The target was the aldehyde-activating protein from Sphingomonadales.

Target sequence: MAHGAGCLCGAVRISIDAEPMAARMCWCRLCQYLGGGTGTVNVCFPADKVETQGEVRWHESVADSGNRMRRGFCPQCGTPLFSLAESRPHLLFIRAGALDDPGLIGPQAVIWTSTAPDWAHIDPDLPHYPAQIPPVS

Starting minibinder sequence: GIEDFDFTKAEDVQRFTEYLAELNPEAAKEVYAKNFPLVLTDPDYSEEEVVEYALQLLAEIGGEEPSEEVREIVREKVRAFFNQ

Predicted starting complex, target first:
């Protein structure tokens, strides 16, 4: 199944020749800076199945885990598009809002809820984790 | 069993989590099985941590520690995912 994504202005178009592997919503502070009053819903795809046309600009940062992260956006309109970790170059995360069908997959869990503001509405039917998803206890 | 699933394919990862959840549908264990695709794709989980998550998940569902044969199969499938 082929899926599409892109930015608000149309300068970046994304084609995806795979089904999503997972989706999660993150309320860490970095995701809040991107979400504009919300966290982000991030949909994971195999990186080698995603092709991009147009210029994507990348911002690099180091996560609290020490993981080097890159976050891609459209330089013309600012639409957040991608996240990837240097440790996992085979994976590419696409912001659900950039998908041509943002209902393709819903988040399966909500992480970093400890930093969500008190006014945040977080789906009570999903698993909530105050930080990263913990191991099996 | 575990050898029937190819973790490099999203469909198989989803089928694997559904299979585990049906075998032992207790709420806590079902959540752990449903979380497997999230753990597998979590950039803050190392390859070894994903392997350990899968092995502990199998132990919880099966009620006994996985055999060495099963442990090696899990390691191979997770490695294939990380090396794609």

All structures and effects on binding described here are a model's predictions, not measured results.

## Mutant 1: Thr41Ala

Thr41Ala was predicted to make the binder inferior to the template, the best design so far and at this point the starting sequence. In binder helix 3, Thr41 had hydrogen-bonded to target Arg24 and packed against Cys44 and Leu91. Alanine kept only Cys44. Although binder Asp42 gained a salt bridge to Arg24, the smaller side chain probably left this site underfilled.

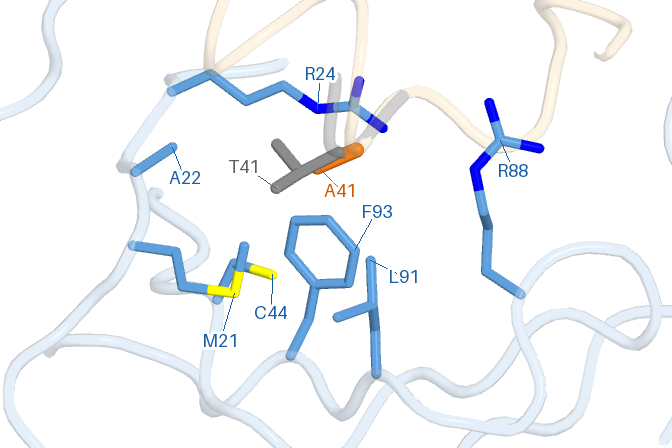
Thr41Ala near target Arg24, Cys44 and Leu91, with the old side chain gray, the new one orange and target residues blue. Throughout, dashed lines are the polar contacts of just the one model drawn; some don't hold up in repeat predictions, and the text doesn't count them.

## Mutant 2: Phe82Leu

The computed effect of Phe82Leu on binding was strongly negative. Leucine preserved this helix 5 position's packing against target Arg88 but lost its backbone hydrogen bond to His90. Since any residue offers that backbone, the phenyl ring may have served to position it.

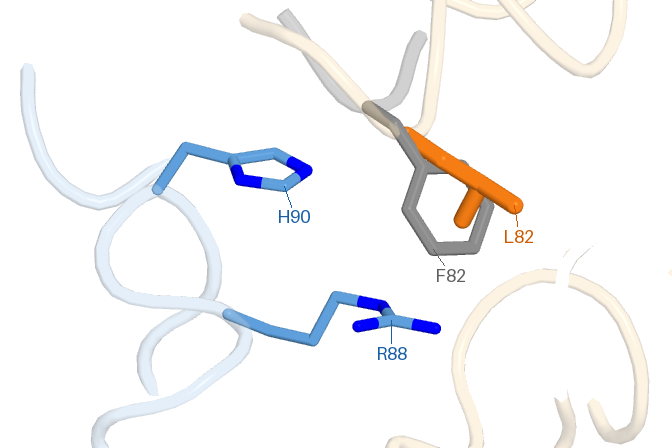
Phe82Leu beside target Arg88 and His90.

## Mutant 3: Leu57Phe

Once Leu57Phe was in the sequence, predicted affinity was lower. Leu57, in helix 4, had grazed target Val136, whereas phenylalanine found no lasting contact. Binder Pro43 and Asp44 also lost hydrogen bonds to target Ser87 and Asn67, respectively, suggesting that the bulkier ring disturbed the binder's seating.

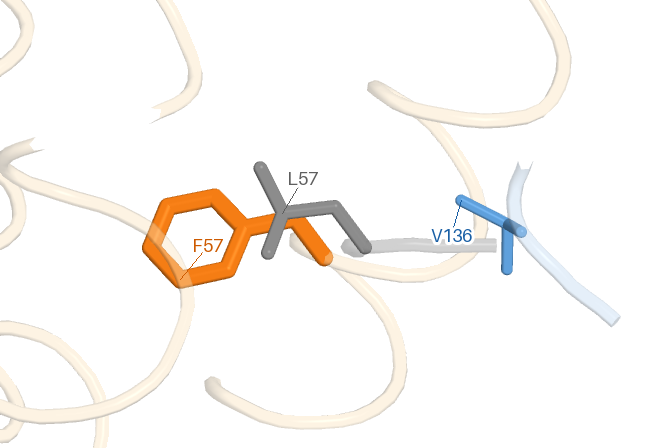
Leu57Phe near target Val136.

## Mutant 4: Asn35Tyr

Asn35Tyr left the mutant inferior to the template in modelled binding. From helix 3, asparagine had hydrogen-bonded to target Tyr129 and rested against Ile133. Tyrosine exchanged these for packing on Pro127, and was presumably too long to reproduce the short amide's geometry.

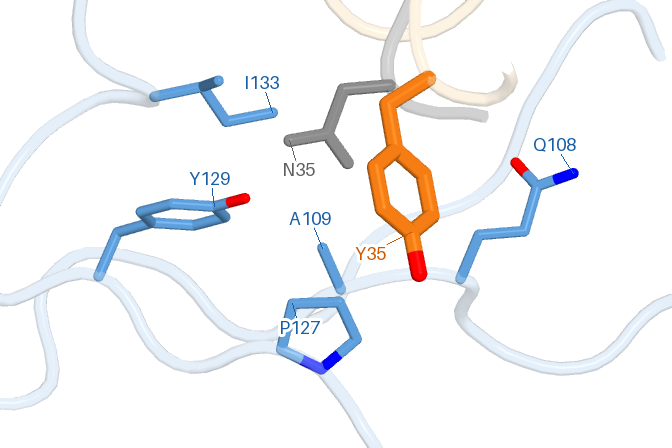
Asn35Tyr with target Pro127, Tyr129 and Ile133.

## Mutant 5: Phe81Met

Phe81Met had a large negative effect on predicted binding. The helix 5 ring had lain against target Met21, His90 and Leu91. Methionine packed only on Met21, though its backbone gained a hydrogen bond to His90. A flexible chain apparently could not replace a broad, flat face on this largely nonpolar patch.

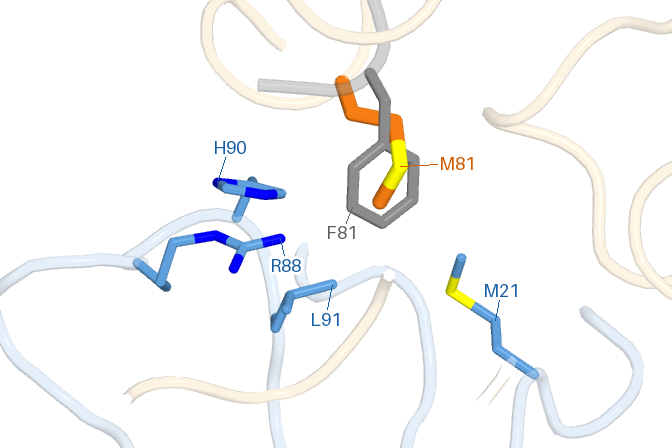
Phe81Met among target Met21, His90 and Leu91.

## Mutant 6: Glu60Lys

With Glu60Lys in place, computed affinity was higher. Glutamate in helix 4 had only brushed target Val136, while lysine packed against it, plausibly through its longer hydrocarbon stem. Binder Ala10 also met target Glu19. This mutant became the template.

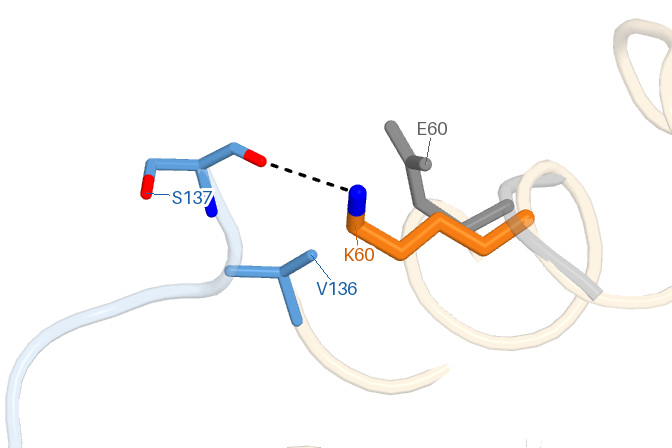
Glu60Lys beside target Val136 and Ser137.

## Mutant 7: Leu40Ala

Leu40Ala was expected to make the binder far inferior to the new template. This helix 3 residue hydrogen-bonded to target Arg88 through its backbone, and alanine did the same. Apart from binder Ala10 leaving target Glu19, the contacts offered little explanation; leucine may have supported the binder's own fold.

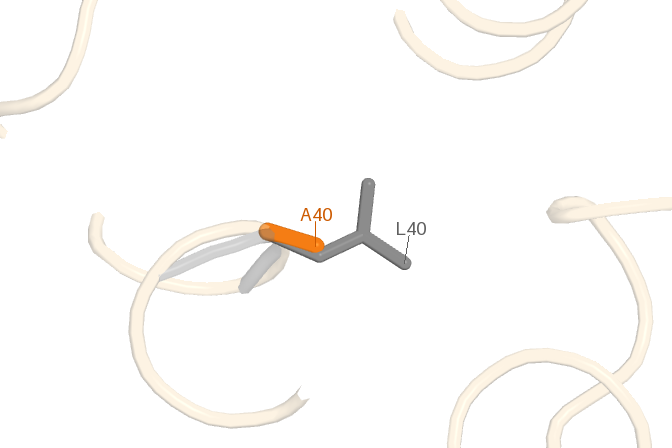
Leu40Ala, with no target residue close enough to be drawn.

## Mutant 8: Phe82Trp

The modelled effect of Phe82Trp on binding was negative. Like leucine, tryptophan packed on target Arg88 but lost the backbone hydrogen bond to His90, and binder Thr41 parted from target Leu91. Aromatic character alone was evidently insufficient, so phenylalanine's size and shape probably mattered.

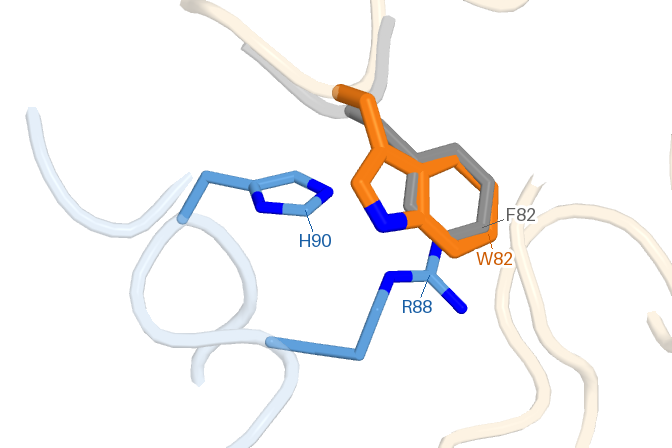
Phe82Trp beside target Arg88 and His90.

## Mutant 9: Tyr53Phe

Predicted affinity was essentially unchanged by Tyr53Phe. Either ring packed from helix 4 against target Pro135 and Val136, suggesting that the hydroxyl was dispensable. The template kept tyrosine.

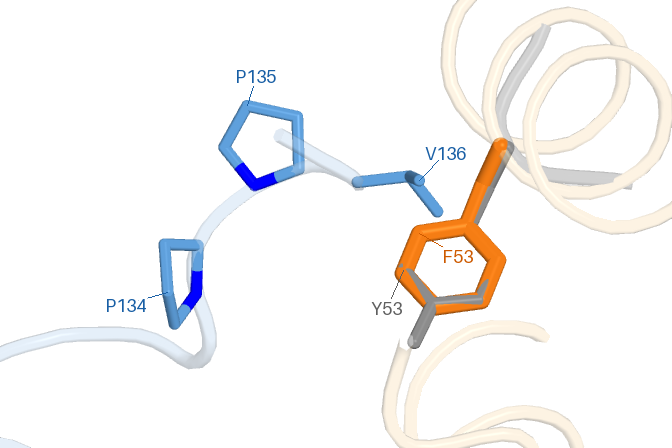
Tyr53Phe against target Pro135 and Val136.

## Mutant 10: Thr41Val

Thr41Val put the mutant on par with the template in computed binding. Valine gave up the hydrogen bond to target Arg24, retained Cys44 and Leu91, and reached Phe93. Taken with the alanine mutant, this suggested that a branched side chain filling the site mattered more than the hydroxyl. Threonine was retained.

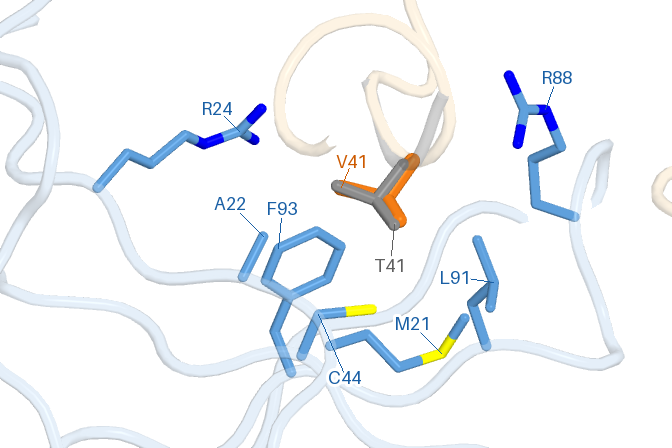
Thr41Val among target Arg24, Cys44, Leu91 and Phe93.

## Mutant 11: Tyr53Arg

The predicted effect of Tyr53Arg on binding was severely negative. Arginine still touched target Pro135 but no longer Val136, and binder Asn35 lost its packing on target Ile133. A charged, flexible side chain seemed a poor substitute for a ring on this nonpolar stretch.

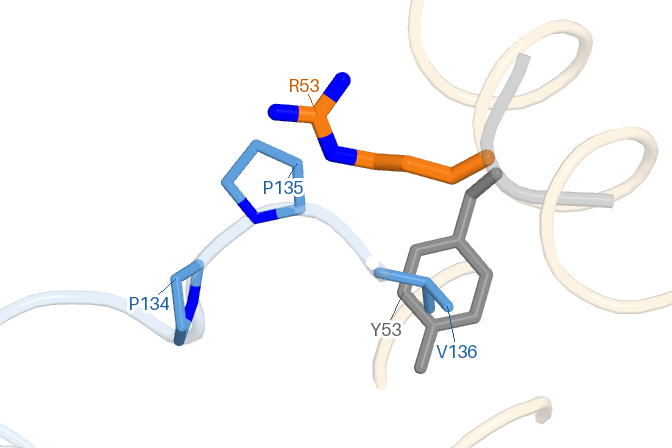
Tyr53Arg near target Pro135 and Val136.

## Mutant 12: Tyr53Asp

After Tyr53Asp, expected affinity was much lower. The mutant could not be placed reliably on the target, so its contacts were unknown. A short carboxylate would offer target Pro135 and Val136 little of the ring's nonpolar surface.

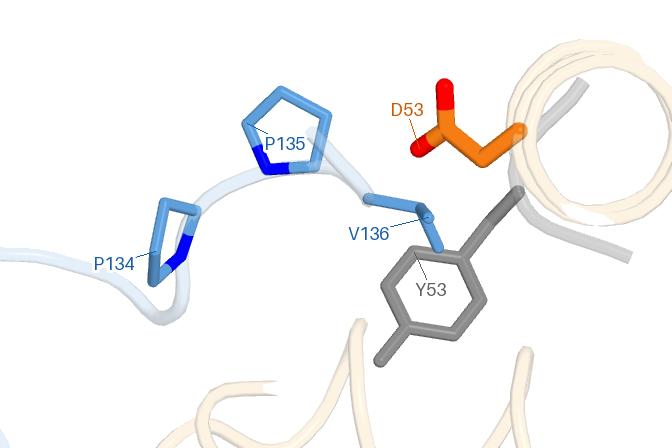
Tyr53Asp laid onto the template's pose, near target Pro135 and Val136.

## Mutant 13: Asp42Glu

Asp42Glu made the binder far inferior to the template in predicted binding. Asp42, in the loop after helix 3, had hydrogen-bonded through its backbone to target Arg88. The mutant had no dependable binding pose. Because the charge was conserved, the extra methylene may have upset the loop's shape or fit.

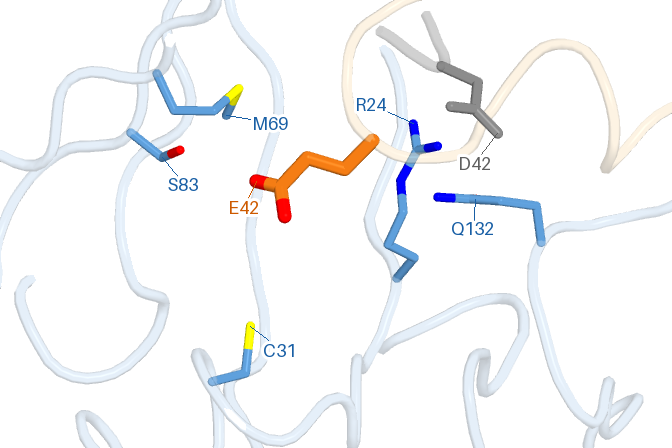
Asp42Glu laid onto the template's pose, near target Arg24 and Gln132.

## Mutant 14: Phe7Asn

Phe7Asn had a strongly negative effect on modelled binding. Phe7, in the loop before helix 1, had only skimmed target Met21, and asparagine held no persistent contact. Binder Phe81 also lost its packing on target His90, hinting that Phe7 had acted indirectly by bracing the binder.

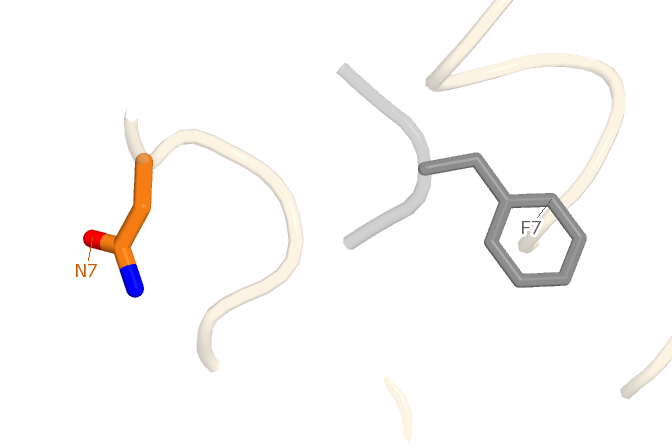
Phe7Asn, with the old binder laid onto the new pose and no target residue close enough to be drawn.

## Mutant 15: Leu40Lys

Once Leu40Lys was introduced, computed affinity fell sharply. Leucine's backbone had bonded to target Arg88, but the mutant's placement was too uncertain to assign contacts. As with alanine, the loss of hydrophobic bulk may have undermined the end of helix 3.

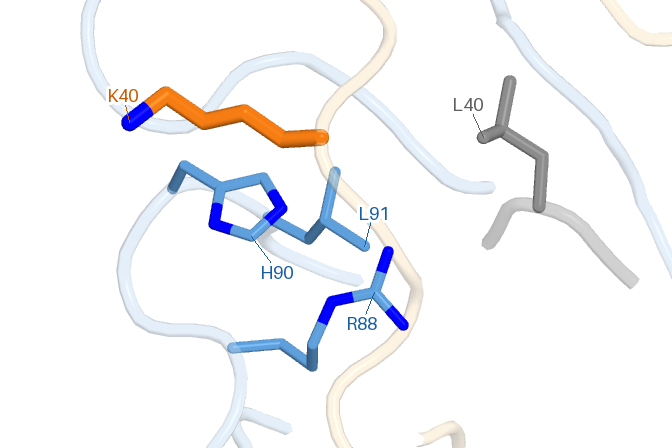
Leu40Lys laid onto the template's pose, near target Arg88, His90 and Leu91.

## Mutant 16: Pro43Met

In predicted binding, Pro43Met left the binder far below the template. This loop proline had packed against target Ala85 and Phe93 while its backbone hydrogen-bonded to Asn67 and Ser87. No trustworthy pose emerged with methionine, perhaps because the compact ring had both fitted the site and stiffened the loop.

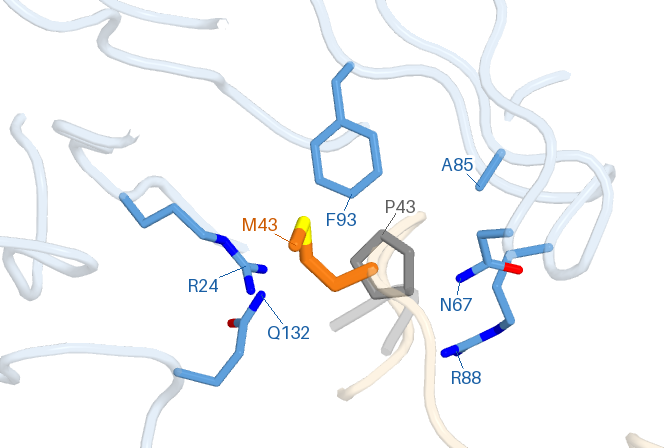
Pro43Met laid onto the template's pose, near target Asn67, Ala85 and Phe93.

## Mutant 17: Tyr32Ser

The computed effect of Tyr32Ser on binding was strongly positive. Tyr32, in the loop after helix 2, had packed on target Val136 and hydrogen-bonded to Ser137; serine merely grazed Tyr129. However, binder Val31 and Leu57 now packed on Val136, so removing the ring may have let the target's tail settle against these aliphatic residues. This mutant became the template.

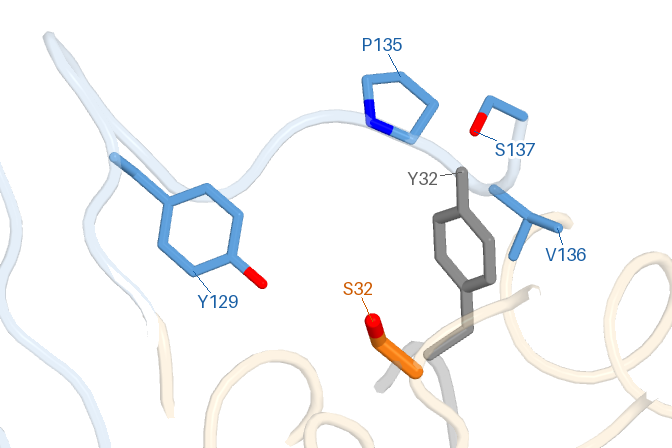
Tyr32Ser near target Tyr129, Val136 and Ser137.

## Mutant 18: Leu57Ser

With Leu57Ser added, predicted affinity was lower. Leucine's packing on target Val136 dwindled to a glancing touch, and binder Phe82 no longer packed on target His90. Serine was probably too small and polar here, whereas phenylalanine, in the starting design, had seemed too bulky.

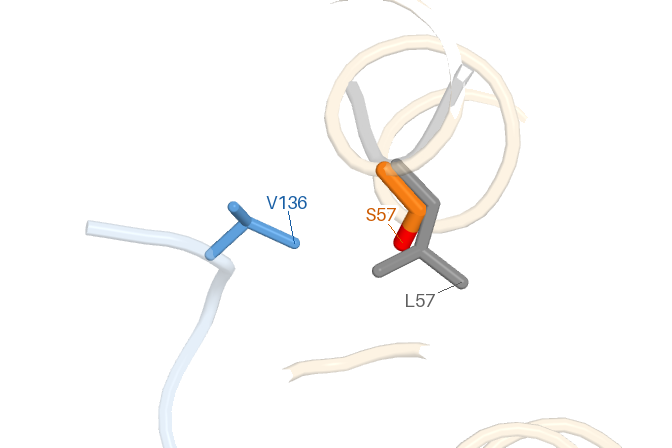
Leu57Ser near target Val136.

## The resulting design

The best design overall was Tyr32Ser/Glu60Lys, which had a confidently modelled interface and was predicted to bind far better than the starting minibinder.

Final sequence: GIEDFDFTKAEDVQRFTEYLAELNPEAAKEVSAKNFPLVLTDPDYSEEEVVEYALQLLAKIGGEEPSEEVREIVREKVRAFFNQ

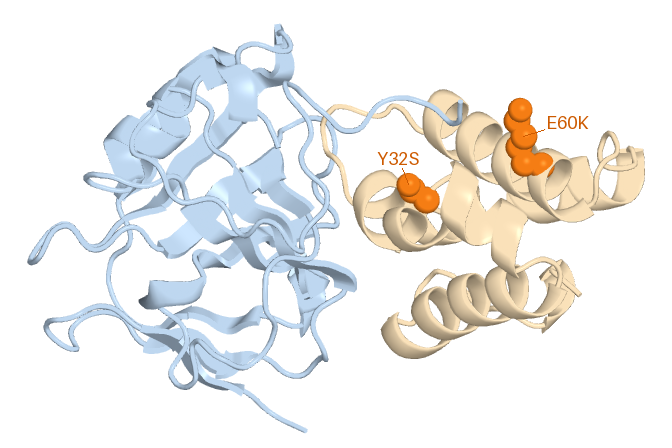
The final complex, with the target pale blue, the binder pale orange and the side chains of Ser32 and Lys60 as orange spheres.

The predictions favored a closely fitted central segment in the binder: a compact, branched threonine or valine at position 41 against target Cys44 and Leu91, aspartate at 42, and proline at 43 against target Ala85 and Phe93. Backbone hydrogen bonds tied this region to target Arg24, Asn67, Ser87 and Arg88. Nearby, the short amide of binder Asn35 suited target Tyr129 and Ile133, and phenylalanines at 81 and 82 suited the patch formed by target Met21, Arg88, His90 and Leu91.

Around target Pro135 and Val136, the predictions favored nonpolar packing from an aromatic ring at binder position 53, Val31, Leu57 and the stem of Lys60, with a small serine rather than tyrosine at 32. They disfavored charge at 53, a much larger or smaller residue at 57, longer side chains at 35, 42 or 43, and polar or small replacements for Phe7 and Leu40, whose side chains seemed to matter despite scarcely meeting the target.